The starting design is a 90-residue minibinder that lays three strands and a loop against LsrG, an autoinducer-2 modifying protein from Pasteurellaceae.

Target: MKQIMTALALSASLSVQAAPIMNFFELGIAEGQNAVYQQVAQHNIQTSLKNEKGTLAMIALQSQDNPQIGYMLELYADETAYQAHRQTPHFQAYLKDTAAMLESKDYRTVQPLYLGNQGGVSWTAR

Starting binder: MSKKEFKNMLEDIKEFKKGKKKKLNYFGKEITEEQFEELLKELKKEGFEIEVFSFEYEDEKTGEKSLFYEIIAIENGEKRVFFIAPIKLN

In silico complex, binder last:
Amino acid sequence: MKQIMTALALSASLSVQAAPIMNFFELGIAEGQNAVYQQVAQHNIQTSLKNEKGTLAMIALQSQDNPQIGYMLELYADETAYQAHRQTPHFQAYLKDTAAMLESKDYRTVQPLYLGNQGGVSWTAR
Amino acid sequence: MSKKEFKNMLEDIKEFKKGKKKKLNYFGKEITEEQFEELLKELKKEGFEIEVFSFEYEDEKTGEKSLFYEIIAIENGEKRVFFIAPIKLN
């Protein structure tokens, strides 16, 4: 009889839209593919940030110790925004076009604790 | 993917699970629907939880439509992409 609190409280995780989604990837990039990968990834990032209100940040990094190691940090307003990003033609083109350029793709599962910025920062290497 | 390559991939998954192999690199390699179903079955048999993301794409040269898959294997809370590739539909 007293099971109501458990089911509905967890089902009310429909408020999932209130929690930001942070993705952190470590990427192994095939030898000789770094420059082309960067161009394709930059296009996807720029297009996503221009056209997707719920895609809040996308940051591409390259390891200084090993240029074949890349990192990607992505911030979405909520799960709905994240799924909408994955349905865009530019993200799907990115995934298709870069598949053979990668040797590995690993999530680093993370939980955002605090997200700060002063807004408006955009920078491209070169 | 050839029958031999596909068998090697399944064996590599077992070696990866044992910690004997640190990377699985089958990205971009086309498989059949039958191979895709067998791959998912084998991953689950090895104890992975699986998430699949997919979409249709159209080959620009032929107009043929294919399914493109990203297979995420989850073990001990860690997510790793196992496969990003097209699947040809018969």

The binder's first two strands face a helical stretch of the target that includes R86, Q92, L95 and K96. Its third strand pairs with the target's backbone at K105 and Y107, while its loop lies beside target residues L102 to S104. Every structure and binding verdict here comes from computation, with nothing measured.

Round 1 tries E70D on the starting design. Binder E70, on the second strand, forms salt bridges with target R86 and K105 and touches L95. Is the swap beneficial, detrimental or neutral?

Prediction: Strongly detrimental. The variant cannot be placed reliably on the target. Aspartate keeps the charge but is one carbon shorter, so reach probably matters here. E70 stays.

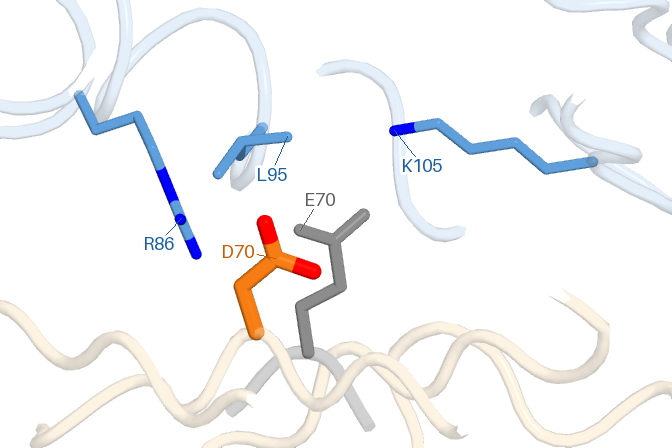
E70D near target R86, L95 and K105, with the old side chain gray, the new one orange and target residues blue. Dashes in these pictures mark polar contacts in a single prediction; some don't hold up in repeat predictions, and the text doesn't count them.

Round 2 makes F27Y in the binder's loop, where phenylalanine rests against target L102 and S104. Would this bind better or worse than the start?

Prediction: Better. Y27 also reaches target A99, E103 and K105, and both it and binder Y26 form backbone hydrogen bonds with E103. Binder K23 gains a salt bridge to target E26. The better-seated loop seems to outweigh a few lost strand contacts, and this becomes the current lead.

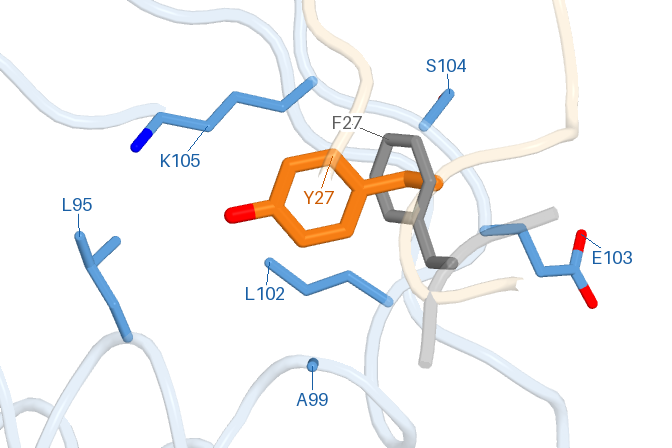
F27Y with target A99 and L102 through K105.

Round 3 tests F55H on the first strand, where binder F55 contacts target Q92, L95 and K96. Would it bind any differently from the current lead?

Prediction: Yes, more weakly. Histidine hydrogen-bonds to Q92 and still touches L95, but loses K96. Binder F53 also loses L95, and E70 its bridge to K105. This patch appears to prefer the larger, nonpolar ring.

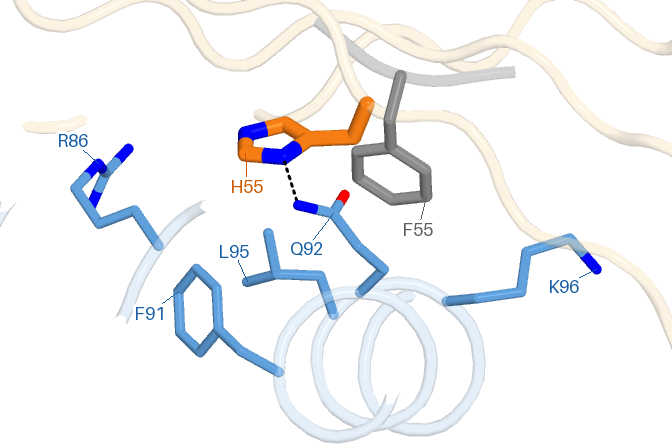
F55H beside target Q92, L95 and K96.

Round 4 brings F53Q/F68Y on the first two strands. Binder F53 leans on target R86 and L95, and F68 on K96 and A99. Does the pair help, hurt or do neither?

Prediction: It hurts. Q53 hydrogen-bonds to R86 but gives up L95, while Y68 keeps only K96. Reduced hydrophobic contact is a plausible cause, though neither swap can be blamed alone.

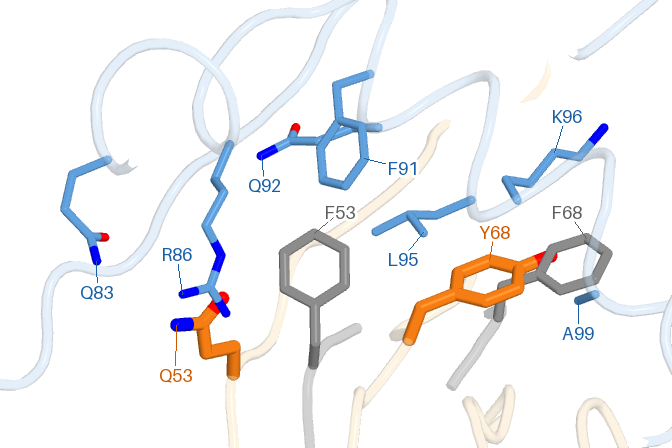
F53Q/F68Y near target R86, L95, K96 and A99.

Round 5 turns to the loop with N25K. Binder N25 only grazes target E103 and S104. Would the lysine variant bind better or worse than the current lead?

Prediction: Better. K25 forms a salt bridge with E103, which likely explains the gain. Binder K23 now touches target S104, although it also sits near the similarly charged R108. N25K joins F27Y in the current lead.

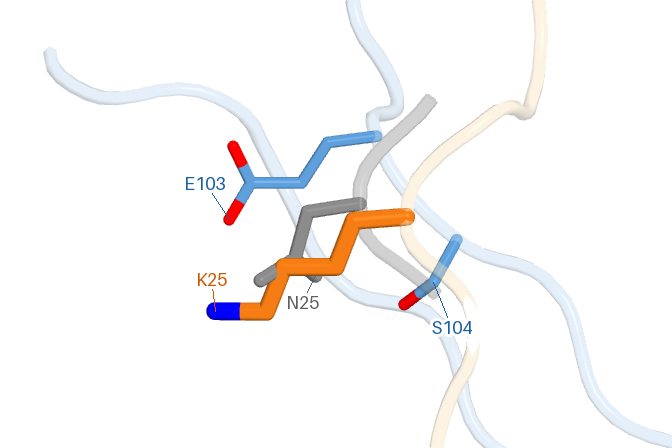
N25K beside target E103 and S104.

Round 6 tries F82L on the third strand, where binder F82 meets the target's F25, K105 and Y107. Does binding change?

Prediction: Essentially no. Leucine retains only Y107, suggesting that the ring's other contacts add little. The current lead keeps F82.

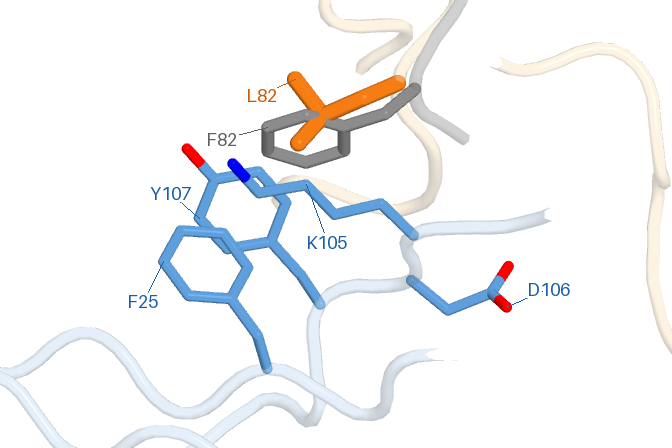
F82L with target F25, K105 and Y107.

Round 7 applies K25R to the binder lysine that pairs with target E103. Beneficial, detrimental or neutral?

Prediction: Neutral. Arginine makes the same salt bridge, so the positive charge seems to matter more than the group carrying it. K25 stays.

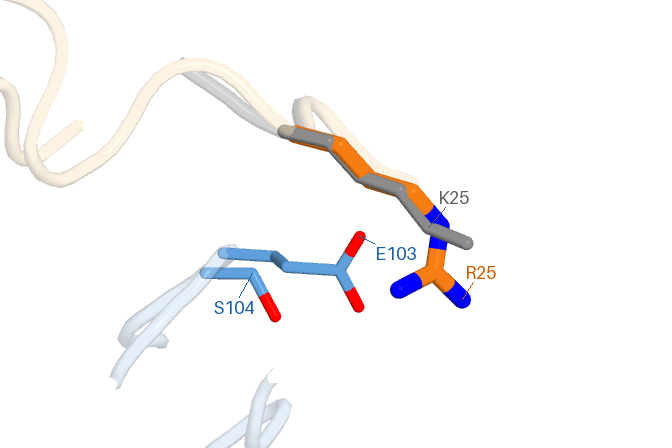
K25R beside target E103 and S104.

Round 8 combines Y69R/E78I. Binder Y69, on the second strand, has no consistent target contact, while E78, on the third, touches target T109. Better or worse than the current lead?

Prediction: Better. I78 lies against target R108, and R69 still has no steady partner on the target. Binder Y27 gains a hydrogen bond to K105, E70 regains L95, and K23 leaves S104 and R108. Improved packing and less charge repulsion may both contribute, but the credit cannot be divided between the swaps. Both carry forward.

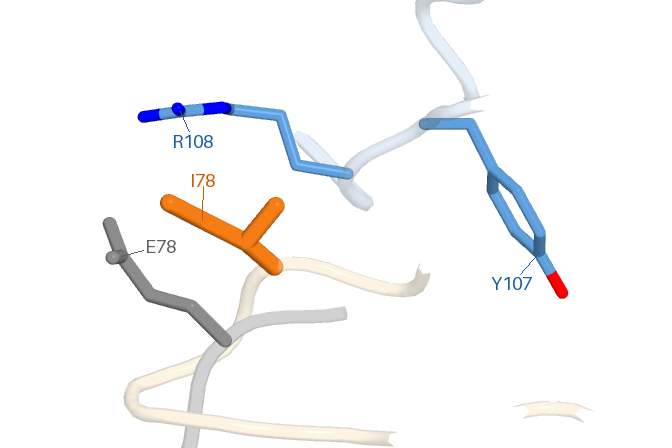
E78I near target Y107 and R108, with the old binder overlaid on the new pose.

Round 9 makes K79R on the third strand. Binder K79 rests against target Y107, and their backbones share a hydrogen bond. Would arginine make a difference?

Prediction: Hardly any. R79 preserves both interactions, as might be expected where the pairing runs through the backbone. The current lead is unchanged.

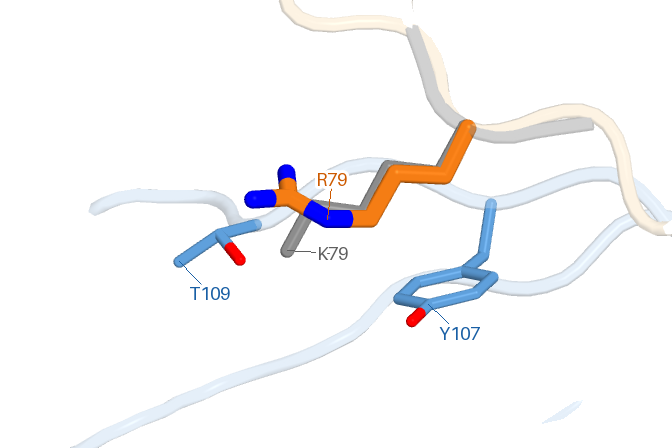
K79R with target Y107 and T109.

Round 10 tests E70R/R80F. Binder E70 touches target L95 and bridges to K105, while R80, on the third strand, contacts D106. Is this helpful, harmful or neutral?

Prediction: Very harmful. No dependable bound arrangement emerges. R70 would put a positive charge beside K105, and F80 would remove one beside the acidic D106, so either could contribute.

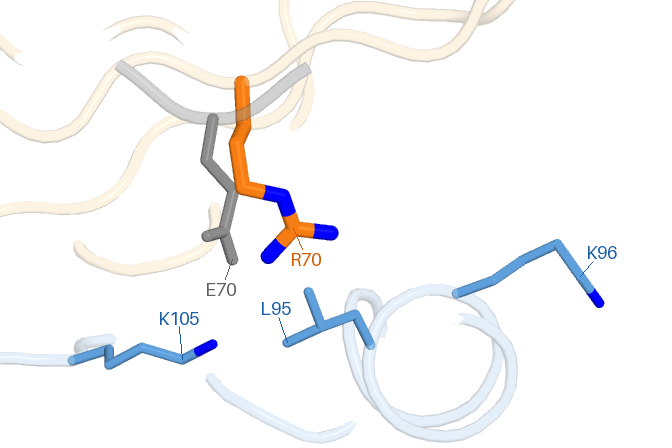
E70R near target L95, K96 and K105, with the variant overlaid on the earlier pose.

Round 11 tries Y27F. Binder Y27 spans target A99 and L102 through K105, hydrogen-bonding to K105 and, through its backbone, to E103. Is binding stronger or weaker without the hydroxyl?

Prediction: Weaker. F27 loses A99 and both hydrogen bonds, and binder Y26 loses its backbone bond to E103. Together with round 2, this suggests that the hydroxyl helps position the whole loop.

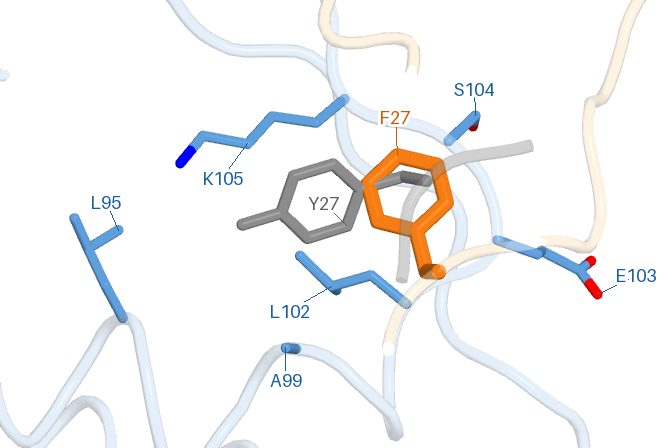
Y27F with target A99 and L102 through K105.

Round 12 makes E70K alone, replacing the binder glutamate that contacts target L95 and pairs with K105. Would the variant bind any differently?

Prediction: Yes, far more weakly. It has no convincing placement on the target. Lysine presumably turns attraction to K105 into repulsion, and the aspartate result suggests this site needs length as well as negative charge.

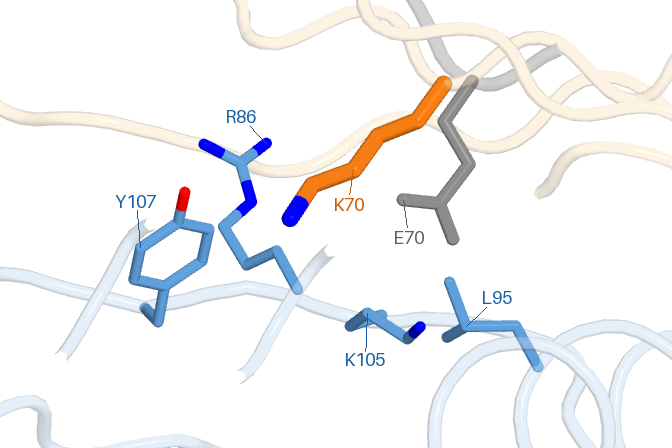
E70K near target R86, L95 and K105, with the variant overlaid on the earlier pose.

Round 13 introduces F55T where the binder's ring lies across target Q92 and L95. Is that a gain, a loss or neither?

Prediction: A loss. Threonine reaches only Q92, while binder F53 loses L95 and Y27 loses A99. As with histidine, a smaller, more polar side chain probably covers the helix less well.

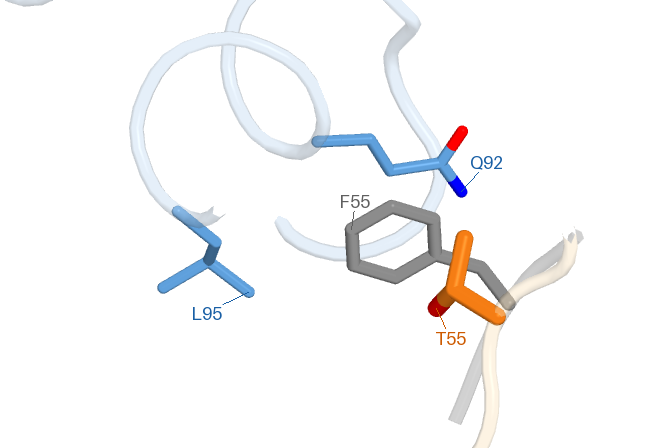
F55T beside target Q92 and L95.

Round 14 tries G28W in the loop, where the binder's glycine just brushes target A99. Would this variant bind the target better or worse than the current lead?

Prediction: Worse. W28 contacts A99 and A100, and binder Y26 picks up contacts too, but Y27 loses A99 and L102 and K25 no longer nestles against E103. The added bulk, or the loss of glycine's flexibility, may unsettle the loop.

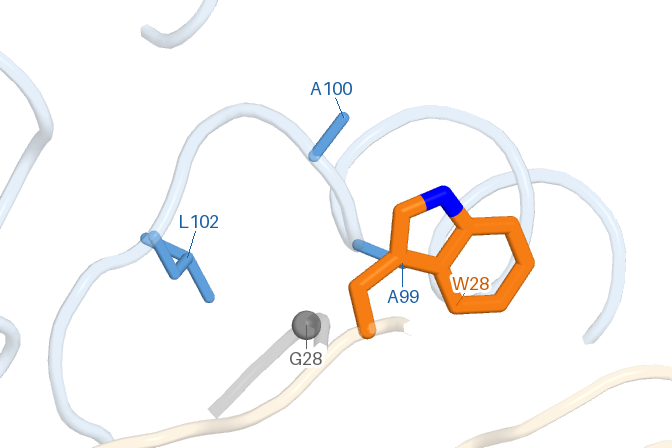
G28W with target A99, A100 and L102.

Round 15 pairs M9L/Y27N. Binder M9, in the first helix, makes no lasting target contact, whereas Y27 covers target A99 and L102 through K105. Does binding shift?

Prediction: Yes, it weakens. L9 still has no steady contact. N27 touches only A99, hydrogen-bonding to its backbone, and the binder loses its links from Y26 to target E103 and from K23 to target E26. Removing the ring is the likelier cause, although the swaps are not tested separately.

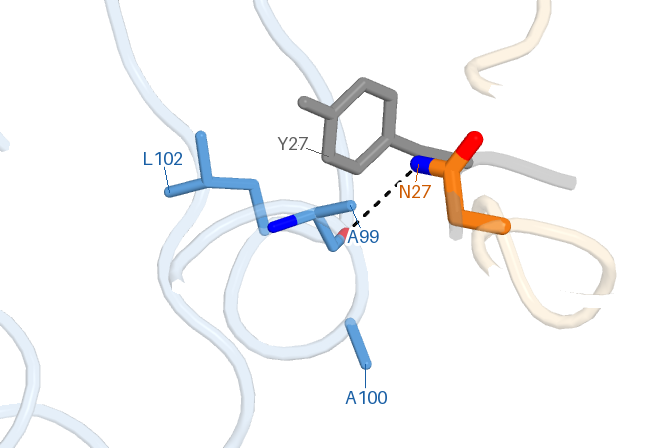
Y27N near target A99, A100 and L102, with the old binder overlaid on the new pose.

Round 16 makes L24F at a binder loop position that only skims target E103 and S104. Beneficial, detrimental or neutral?

Prediction: Detrimental. Phenylalanine skims the same residues, so the contacts do not explain the drop. L24 stays.

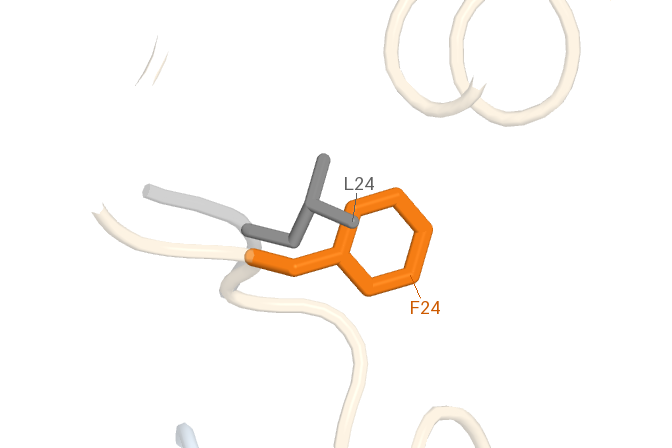
L24F, with no target residue near enough to be drawn.

The best design overall comes from round 8. It carries N25K/F27Y/Y69R/E78I and is predicted to bind far better than the start, with a confidently modelled interface.

Final binder: MSKKEFKNMLEDIKEFKKGKKKKLKYYGKEITEEQFEELLKELKKEGFEIEVFSFEYEDEKTGEKSLFREIIAIENGIKRVFFIAPIKLN

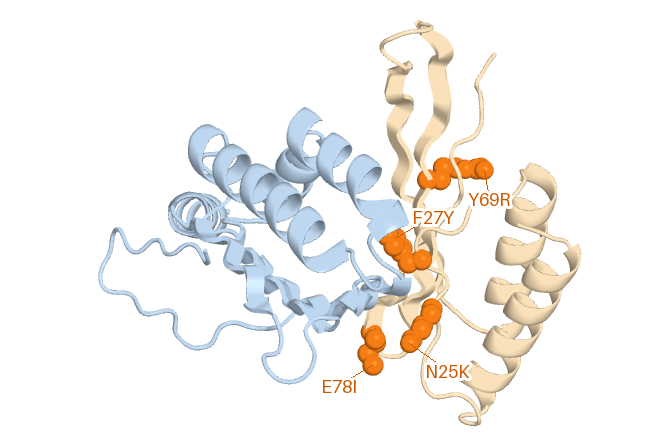
The final complex, with the target pale blue, the binder pale orange and the changed side chains as orange spheres.

The predictions favor a binder with glutamate at position 70 to reach target K105, tyrosine at 27 to seat the loop, and lysine or arginine at 25 to meet target E103. Against the helix around target L95, they favor phenylalanine at binder position 55, along with F53 and F68, which are tested only together. On the third strand, binder residues 79 and 81 pair with the target's backbone, K79R and F82L are tolerated, and I78 is favored in combination with R69 on the neighboring strand.

They argue against shortening the side chain or reversing the charge at binder position 70, making the helix-facing rings more polar, replacing Y27, or adding bulky aromatics at loop positions 24 and 28.